The target is a bacterial zinc-binding protein: MESSCTSGSKVLLYSCSGAANTGYLADQIARKLFADGVGKMTCLAAVGAGNSGYIEAARTADLAVVIDGCPVSCGEQIMDKLGIRHVHVSTTDFGIEKSKTAITAEVIDNVTEKVRTLICEKLKPVE

The starting nanobody, numbered sequentially along its chain: QVQLVESGGGLVQAGGSLRLSCAASGRTFSIYDMGWFRQAPGKEREFVAAISWTGGRTYYADSVKGRFTISRDNAKNTVYLQMNSLKPEDTAVYYCAAALYSIRGRDYAEDYDYWGQGTQVTVSS

This is the structural model for those sequences.
Amino acid sequence: MESSCTSGSKVLLYSCSGAANTGYLADQIARKLFADGVGKMTCLAAVGAGNSGYIEAARTADLAVVIDGCPVSCGEQIMDKLGIRHVHVSTTDFGIEKSKTAITAEVIDNVTEKVRTLICEKLKPVE
Amino acid sequence: QVQLVESGGGLVQAGGSLRLSCAASGRTFSIYDMGWFRQAPGKEREFVAAISWTGGRTYYADSVKGRFTISRDNAKNTVYLQMNSLKPEDTAVYYCAAALYSIRGRDYAEDYDYWGQGTQVTVSS
Repeated sequence: MESSCTSGSKVLLYSCSGAANTGYLADQIARKLFADGVGKMTCLAAVGAGNSGYIEAARTADLAVVIDGCPVSCGEQIMDKLGIRHVHVSTTDFGIEKSKTAITAEVIDNVTEKVRTLICEKLKPVE
Repeated sequence: QVQLVESGGGLVQAGGSLRLSCAASGRTFSIYDMGWFRQAPGKEREFVAAISWTGGRTYYADSVKGRFTISRDNAKNTVYLQMNSLKPEDTAVYYCAAALYSIRGRDYAEDYDYWGQGTQVTVSS
């Protein structure tokens, strides 16, 4: 099943996936959005390392979506330092408690749908 | 596209409190990071506070930390600025602003896409 809201748009998905349950969730959201055709998952670490090709891809995308599972929000910091236009998602904003909330398929689906809605709204033409 | 209307300004004595509201209409409010800026006569507009689209992250200028609280109610399409322990130095026109994207954090006015008309806050000694 395809996402029609992103057809013709270049959406890049970046996750900061640490060891915590919240980092696992960030990774799973990005992978599910990629599997569902909403965007292409790509390497946050390459952007952070200063790889010029990855930085240029981030700058030229129609939407760069950064999903942080780290308490420090490393993905957000990488993009801010480089001045790269992005939208930011923190998995802890959705009632997910570090080291407590079980990351079930239902949790992944619920949070992914909220992120999909954000992406679709950000891509809507100005009316 | 999105229209922002501030309210709640007025005259208050030093040490007092005010709560500013910013009502949003148009596009879906819940996708915007929101901010408050202020401008005193003869001064540049300065950052006051910002809140992420989920409400989960807040940001404050050093001059207002501990005294001001930003919040949002996405069901009411409204962002608030609770201002406590007001000082004459807080006197300014306060502006609500909305951003589609983050570029360099949230404290740069030029990164905000939509602005309200402003509401005057005057703090007397």

All structures and binding effects here were computed, and none was measured.

## Mutant 1: positions 103 and 104

The swaps were isoleucine 103 to aspartate and arginine 104 to tyrosine, in the binder's CDR3. Ile103 had rested against target Gly83 and Arg85, while Arg104 only grazed target Asp80 and Gly83. Once both were introduced, the predicted interaction weakened sharply. No reliable pose emerged. Adding a negative charge and removing a positive one near the target's Asp80 may have been unfavorable.

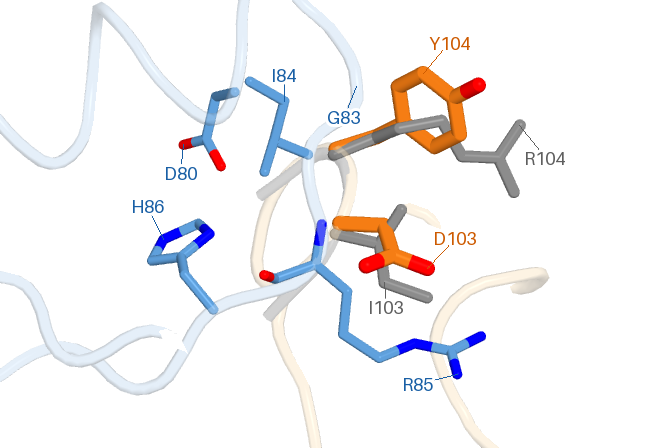
Isoleucine 103 to aspartate and arginine 104 to tyrosine near target Asp80, Gly83 and Arg85, with old side chains gray, new ones orange and target residues blue. In every panel, a dashed line is a polar contact in that particular model; the text counts only contacts that most of the models share.

## Mutant 2: positions 59 and 103

Next came tyrosine 59 to threonine and isoleucine 103 to leucine. Tyr59, in CDR2, had brushed target Glu76, and Ile103 lay against target Gly83 and Arg85. Honestly, this mutant looked like a step backward in the prediction. Thr59 made no lasting contact, Leu103 traded target Arg85 for Ile84, and binder Gly105 lost its backbone hydrogen bond to target Asp80. Leucine's different branching may have shifted the loop.

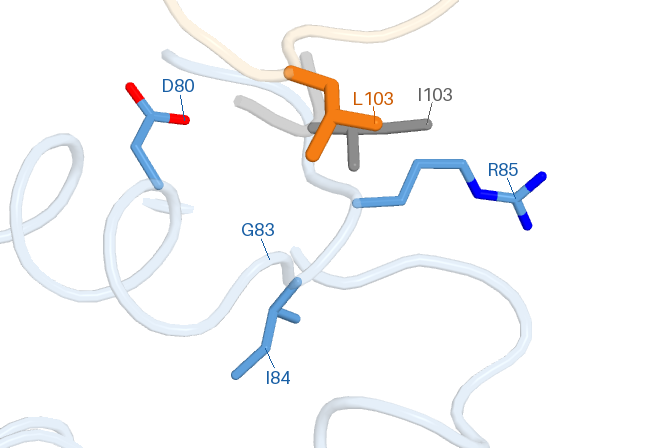
Isoleucine 103 to leucine, with target Gly83, Ile84 and Arg85.

## Mutant 3: position 102

The single swap was serine 102 to asparagine. Ser102 had hydrogen-bonded to target Asp80 and lain against target His86, bonding to it through the backbone. On this prediction, the swap made binding stronger, and the mutant became the reference. Asn102 kept the His86 contacts but dropped Asp80, while binder Arg57 gained a hydrogen bond to the backbone of target Pro71. The gain had no obvious local explanation.

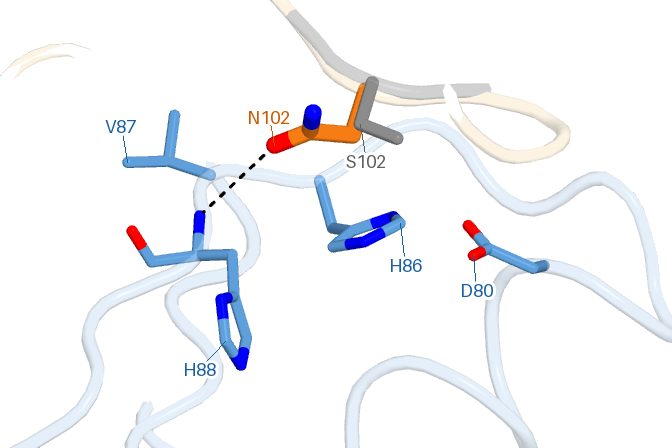
Serine 102 to asparagine, with target Asp80, His86 and His88.

## Mutant 4: positions 54 and 106

This mutant combined threonine 54 to isoleucine with arginine 106 to serine. Thr54 had hydrogen-bonded to target Asp93 and touched Phe94, and Arg106 formed a salt bridge with target Glu76. For the modelled complex, the pair was a strongly affinity-reducing change. The binder found no convincing placement. Each swap removed a partner for a target carboxylate, so either could have been responsible.

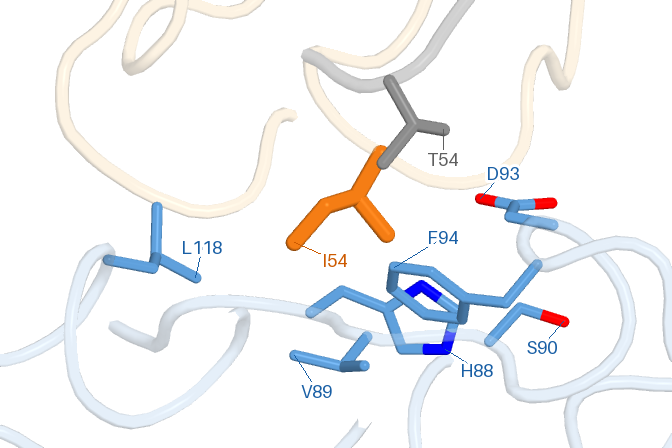
Threonine 54 to isoleucine, laid onto the earlier pose, with target Asp93 and Phe94.

## Mutant 5: position 53

In CDR2, the swap was tryptophan 53 to serine. The indole had covered target Phe94 and Leu118 and hydrogen-bonded to the backbone of target His88. Carrying serine, the computed complex appeared far less stable than the reference. Ser53 made no persistent contact, and the binder's Ile31, Thr54 and Tyr101 each lost an interaction, although its Leu100 gained one. Serine was probably too small and polar to cover this hydrophobic patch.

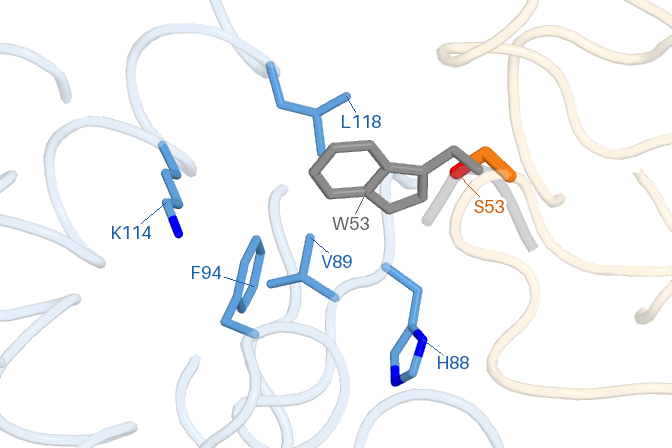
Tryptophan 53 to serine, with target His88, Phe94 and Leu118.

## Mutant 6: position 103

Isoleucine 103 to leucine returned, now alone and alongside Asn102. The isoleucine still sat against target Gly83 and Arg85. With leucine in place, the modelled interaction weakened greatly. Leu103 touched only Gly83, and binder Tyr101 lost its hydrogen bond to target Arg85. Since the two side chains are isomers, shape seemed to matter here beyond hydrophobicity.

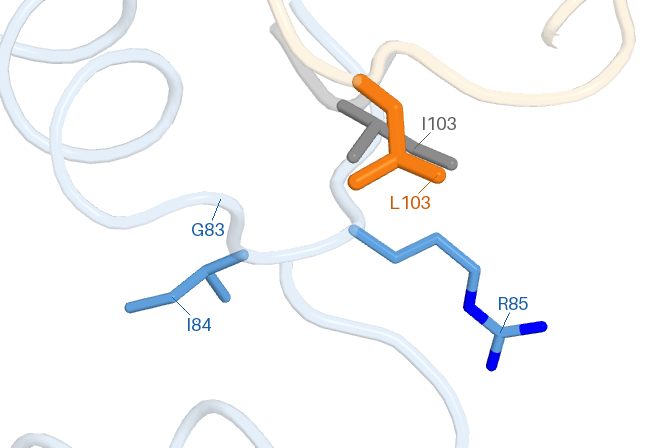
Isoleucine 103 to leucine, with target Gly83, Ile84 and Arg85.

## Mutant 7: positions 57 and 101

Here the swaps were arginine 57 to glutamine and tyrosine 101 to tryptophan. Arg57 had bonded to target Pro71 and Ser73 and formed a salt bridge with Glu76. Tyr101 had nestled against target Leu63, Arg85 and Val87, hydrogen-bonding to Arg85. Frankly, the predicted result looked like a long step backward. The pose was too uncertain to interpret. Glutamine's lack of charge and tryptophan's extra bulk were both plausible causes.

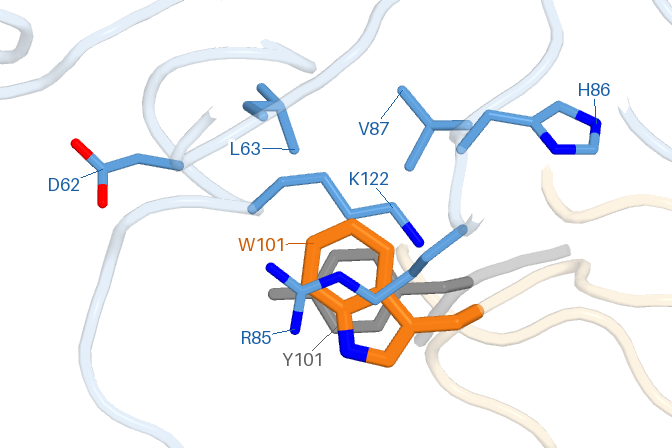
Tyrosine 101 to tryptophan, with target Leu63, Arg85 and Val87.

## Mutant 8: position 104

Arginine 104 to leucine replaced a side chain that only skimmed target Asp80 and Gly83. On this prediction, binding became much weaker. Leu104 pressed against target Glu76 and Asp80. Binder Asn102 gained contacts, but Tyr101 lost its packing on target Leu63 and its bond to Arg85, and binder Arg57 released target Pro71. Arginine's charge probably suited this acidic patch even without close contact.

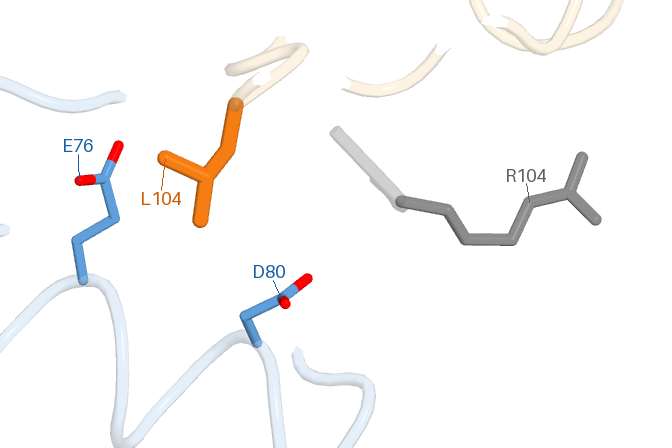
Arginine 104 to leucine, with the old binder laid onto the new pose, beside target Glu76 and Asp80.

## Mutant 9: positions 103 and 104

This pair was isoleucine 103 to threonine and arginine 104 to glycine, replacing the residues beside target Asp80, Gly83 and Arg85. For the complex, it was predicted to be a heavily affinity-reducing change. No dependable pose formed. Threonine kept isoleucine's branching with less hydrophobic surface, while glycine removed the charge and may have loosened the loop.

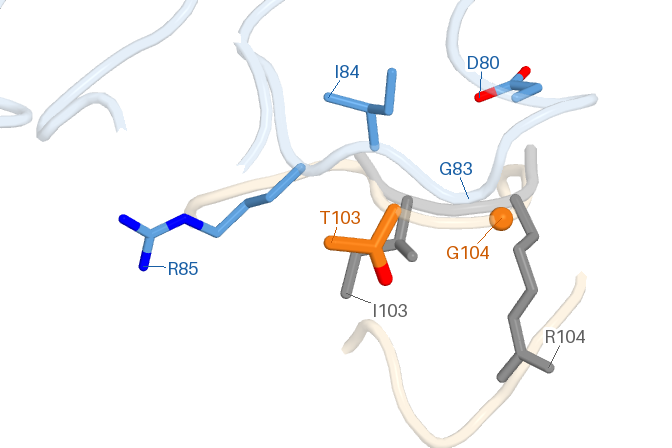
Isoleucine 103 to threonine and arginine 104 to glycine, with target Asp80, Gly83 and Arg85.

## Mutant 10: positions 53 and 56

The swaps were tryptophan 53 to tyrosine and glycine 56 to asparagine. Trp53 had engaged target His88, Phe94 and Leu118, whereas Gly56 hardly reached target Asp93. Carrying both, the modelled complex appeared about as stable as the reference, which was retained. Tyr53 kept the His88 bond and Leu118 packing but lost Phe94, and Asn56 hydrogen-bonded to Asp93. A smaller aromatic seemed tolerable, though the new bond may have offset a loss.

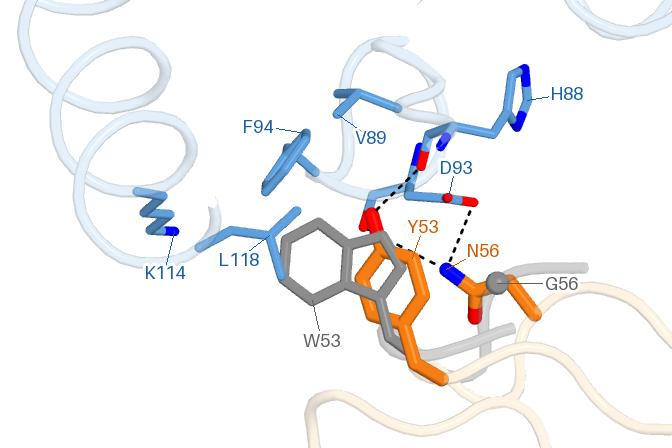
Tryptophan 53 to tyrosine and glycine 56 to asparagine, with target His88, Asp93, Phe94 and Leu118.

## Mutant 11: positions 57 and 114

Arginine 57 to lysine came with tyrosine 114 to methionine. Arg57 had bound target Pro71, Ser73 and Glu76, and binder Tyr114 lightly touched target Val126. Once these were introduced, the computed interaction weakened severely. Lys57 held Ser73 and Glu76 but not Pro71, Met114 had no regular partner, and the binder's Ile31, Thr54 and Tyr101 each lost a contact. Arginine's forked tip may have mattered beyond its charge, though neither swap was isolated.

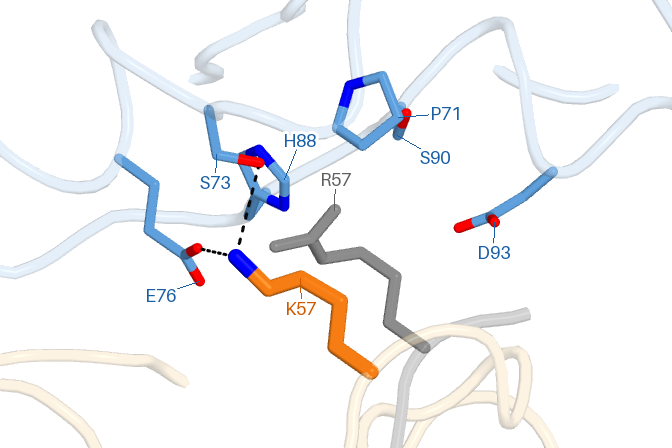
Arginine 57 to lysine, with target Pro71, Ser73 and Glu76.

## Mutant 12: positions 100 and 101

The swaps were leucine 100 to valine and tyrosine 101 to methionine. Leu100's backbone had bonded to target Lys122, and Tyr101 sat among target Leu63, Arg85 and Val87. Honestly, this looked like a major setback for predicted binding. It gave no trustworthy pose. Losing tyrosine's ring and hydroxyl was one possible cause, and valine's branching close to the bonded backbone was another.

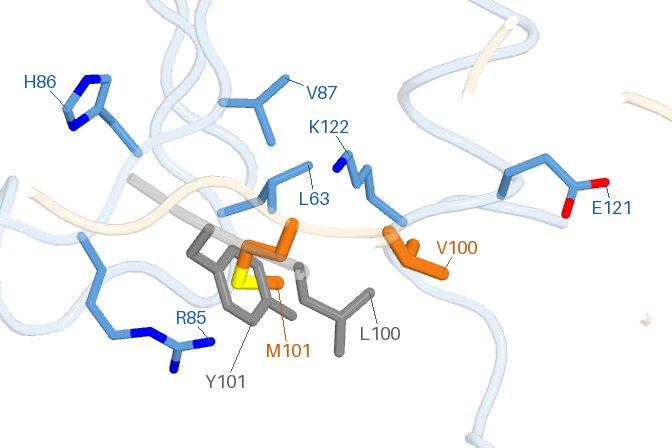
Leucine 100 to valine and tyrosine 101 to methionine, with target Leu63, Arg85, Val87 and Lys122.

## Mutant 13: positions 32 and 100

Tyrosine 32 to phenylalanine accompanied leucine 100 to phenylalanine. Tyr32, in CDR1, had no consistent target contact, and Leu100 offered only its backbone bond to target Lys122. On this prediction, the pair made binding stronger, and it became the reference. Phe100 kept that bond and also lay against Lys122, while Phe32 stayed out of contact. A ring against lysine's long side chain plausibly helped, though Phe32 could have acted indirectly.

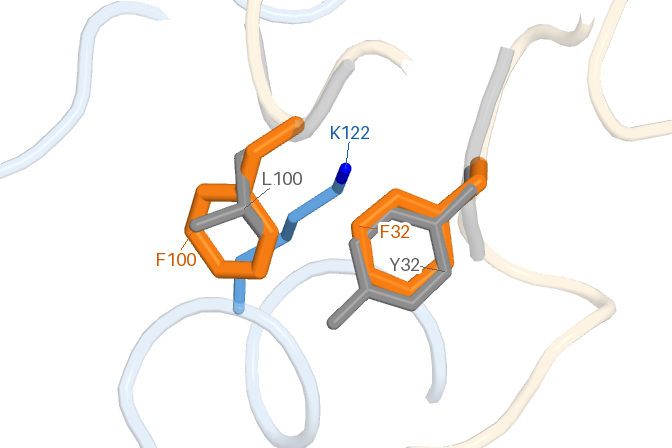
Leucine 100 to phenylalanine and tyrosine 32 to phenylalanine, with target Lys122.

## Mutant 14: positions 52 and 102

This mutant carried serine 52 to asparagine and asparagine 102 to histidine. Ser52 had just grazed target Asp93. Asn102 held target His86 and, in the reference, also bonded to the backbone of target His88. For the modelled complex, this was an affinity-enhancing change, and both swaps were carried forward.

Asn52 hydrogen-bonded to Asp93, His102 kept the His86 contacts without the His88 bond, and binder Arg57 settled against target Pro71. These gains apparently outweighed hydrogen bonds lost by the binder's Thr28 and Gly105, and the approach of binder Asp111 to the like-charged target Asp80. Neither swap could be credited alone.

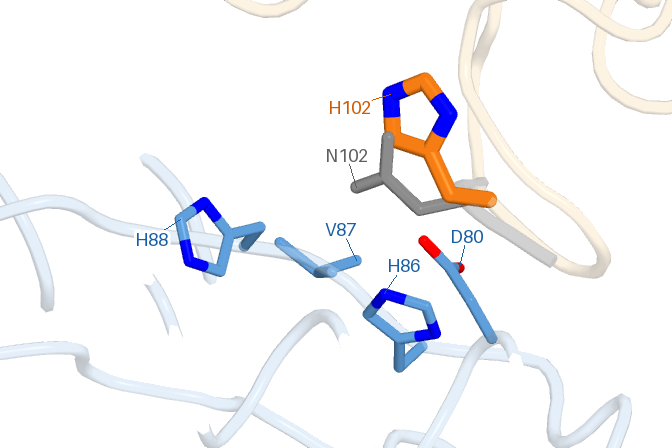
Asparagine 102 to histidine, with target Asp80, His86 and His88.

## Mutant 15: positions 31 and 101

The swaps were isoleucine 31 to methionine and tyrosine 101 to threonine. Ile31 had leaned on target Leu118, Glu121 and Lys122, and Tyr101 on target Leu63, Arg85 and Val87. Carrying the pair, the predicted complex appeared much less stable than the reference. Met31 lost the packing on Lys122, and the binder's Thr54 and His102 also lost contacts. Thr101 still bonded to Arg85 but was presumably too short to reach Leu63 and Val87.

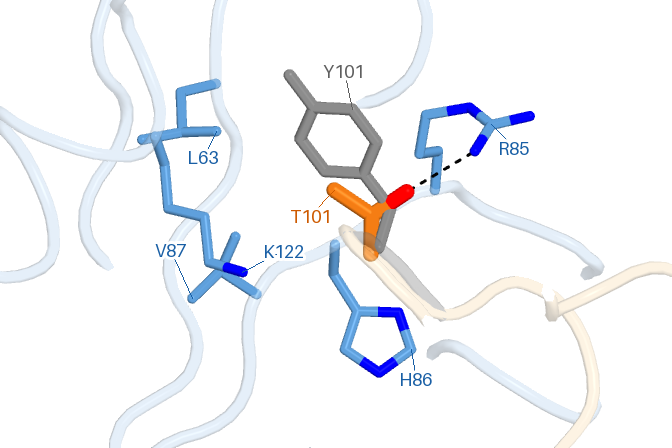
Tyrosine 101 to threonine, with target Leu63, Arg85 and Val87.

## Mutant 16: positions 100 and 101

Phenylalanine 100 to tyrosine was paired with tyrosine 101 to methionine. Phe100 had engaged target Lys122, and Tyr101 had both packed and hydrogen-bonded at target Arg85. With these swaps, the computed interaction weakened substantially. Tyr100 added a bond to the Lys122 backbone, while Met101 touched target Leu63, Arg85, His86 and Val87 but lost the hydrogen bond. Position 101 seemed to need both packing and bonding, although it was never changed alone.

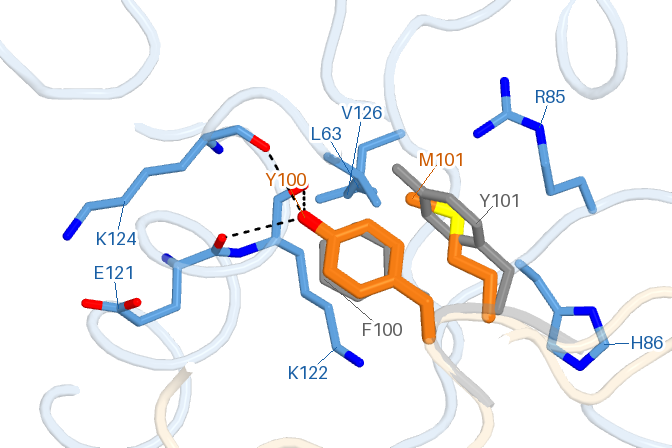
Phenylalanine 100 to tyrosine and tyrosine 101 to methionine, with target Leu63, Arg85, His86 and Lys122.

## What the target wanted

The best design was mutant 14, carrying Phe32, Asn52, Phe100 and His102. Its modelled interface was confident, and it was predicted to bind far better than the starting nanobody.

Its sequence: QVQLVESGGGLVQAGGSLRLSCAASGRTFSIFDMGWFRQAPGKEREFVAAINWTGGRTYYADSVKGRFTISRDNAKNTVYLQMNSLKPEDTAVYYCAAAFYHIRGRDYAEDYDYWGQGTQVTVSS

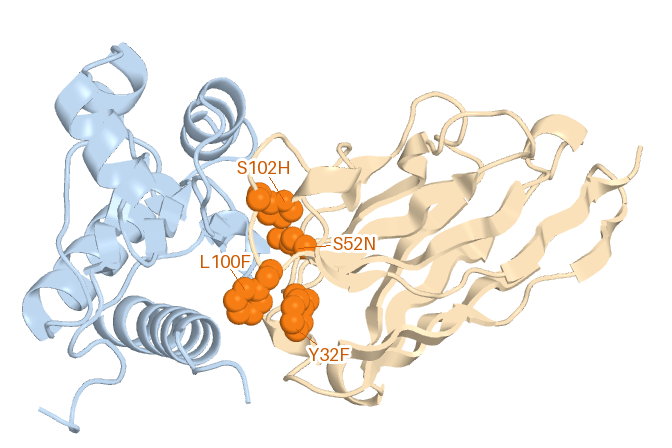
The whole final complex, with the target pale blue, the binder pale orange and side chains that differ from the start as orange spheres.

In CDR3, the predictions favored tyrosine at 101 against target Leu63, Arg85 and Val87, and isoleucine at 103 against target Gly83 and Arg85. Between them, position 102 kept its backbone pairing with target His86 as serine, asparagine or histidine. Arginines at 104 and 106 suited the target's acidic Glu76 and Asp80.

Elsewhere they favored a large aromatic at 53 over target Phe94 and Leu118, hydrogen-bond donors at 52 and 54 for target Asp93, and arginine at 57 by target Pro71 and Ser73. Binder Ile31 and Phe100 shared target Lys122.

The clearest things to avoid, each predicted from a single swap, were serine at 53 and leucine at 103 or 104. Replacing the binder's Arg57, Tyr101 or Arg106 was also disfavored, but that evidence came only from paired swaps.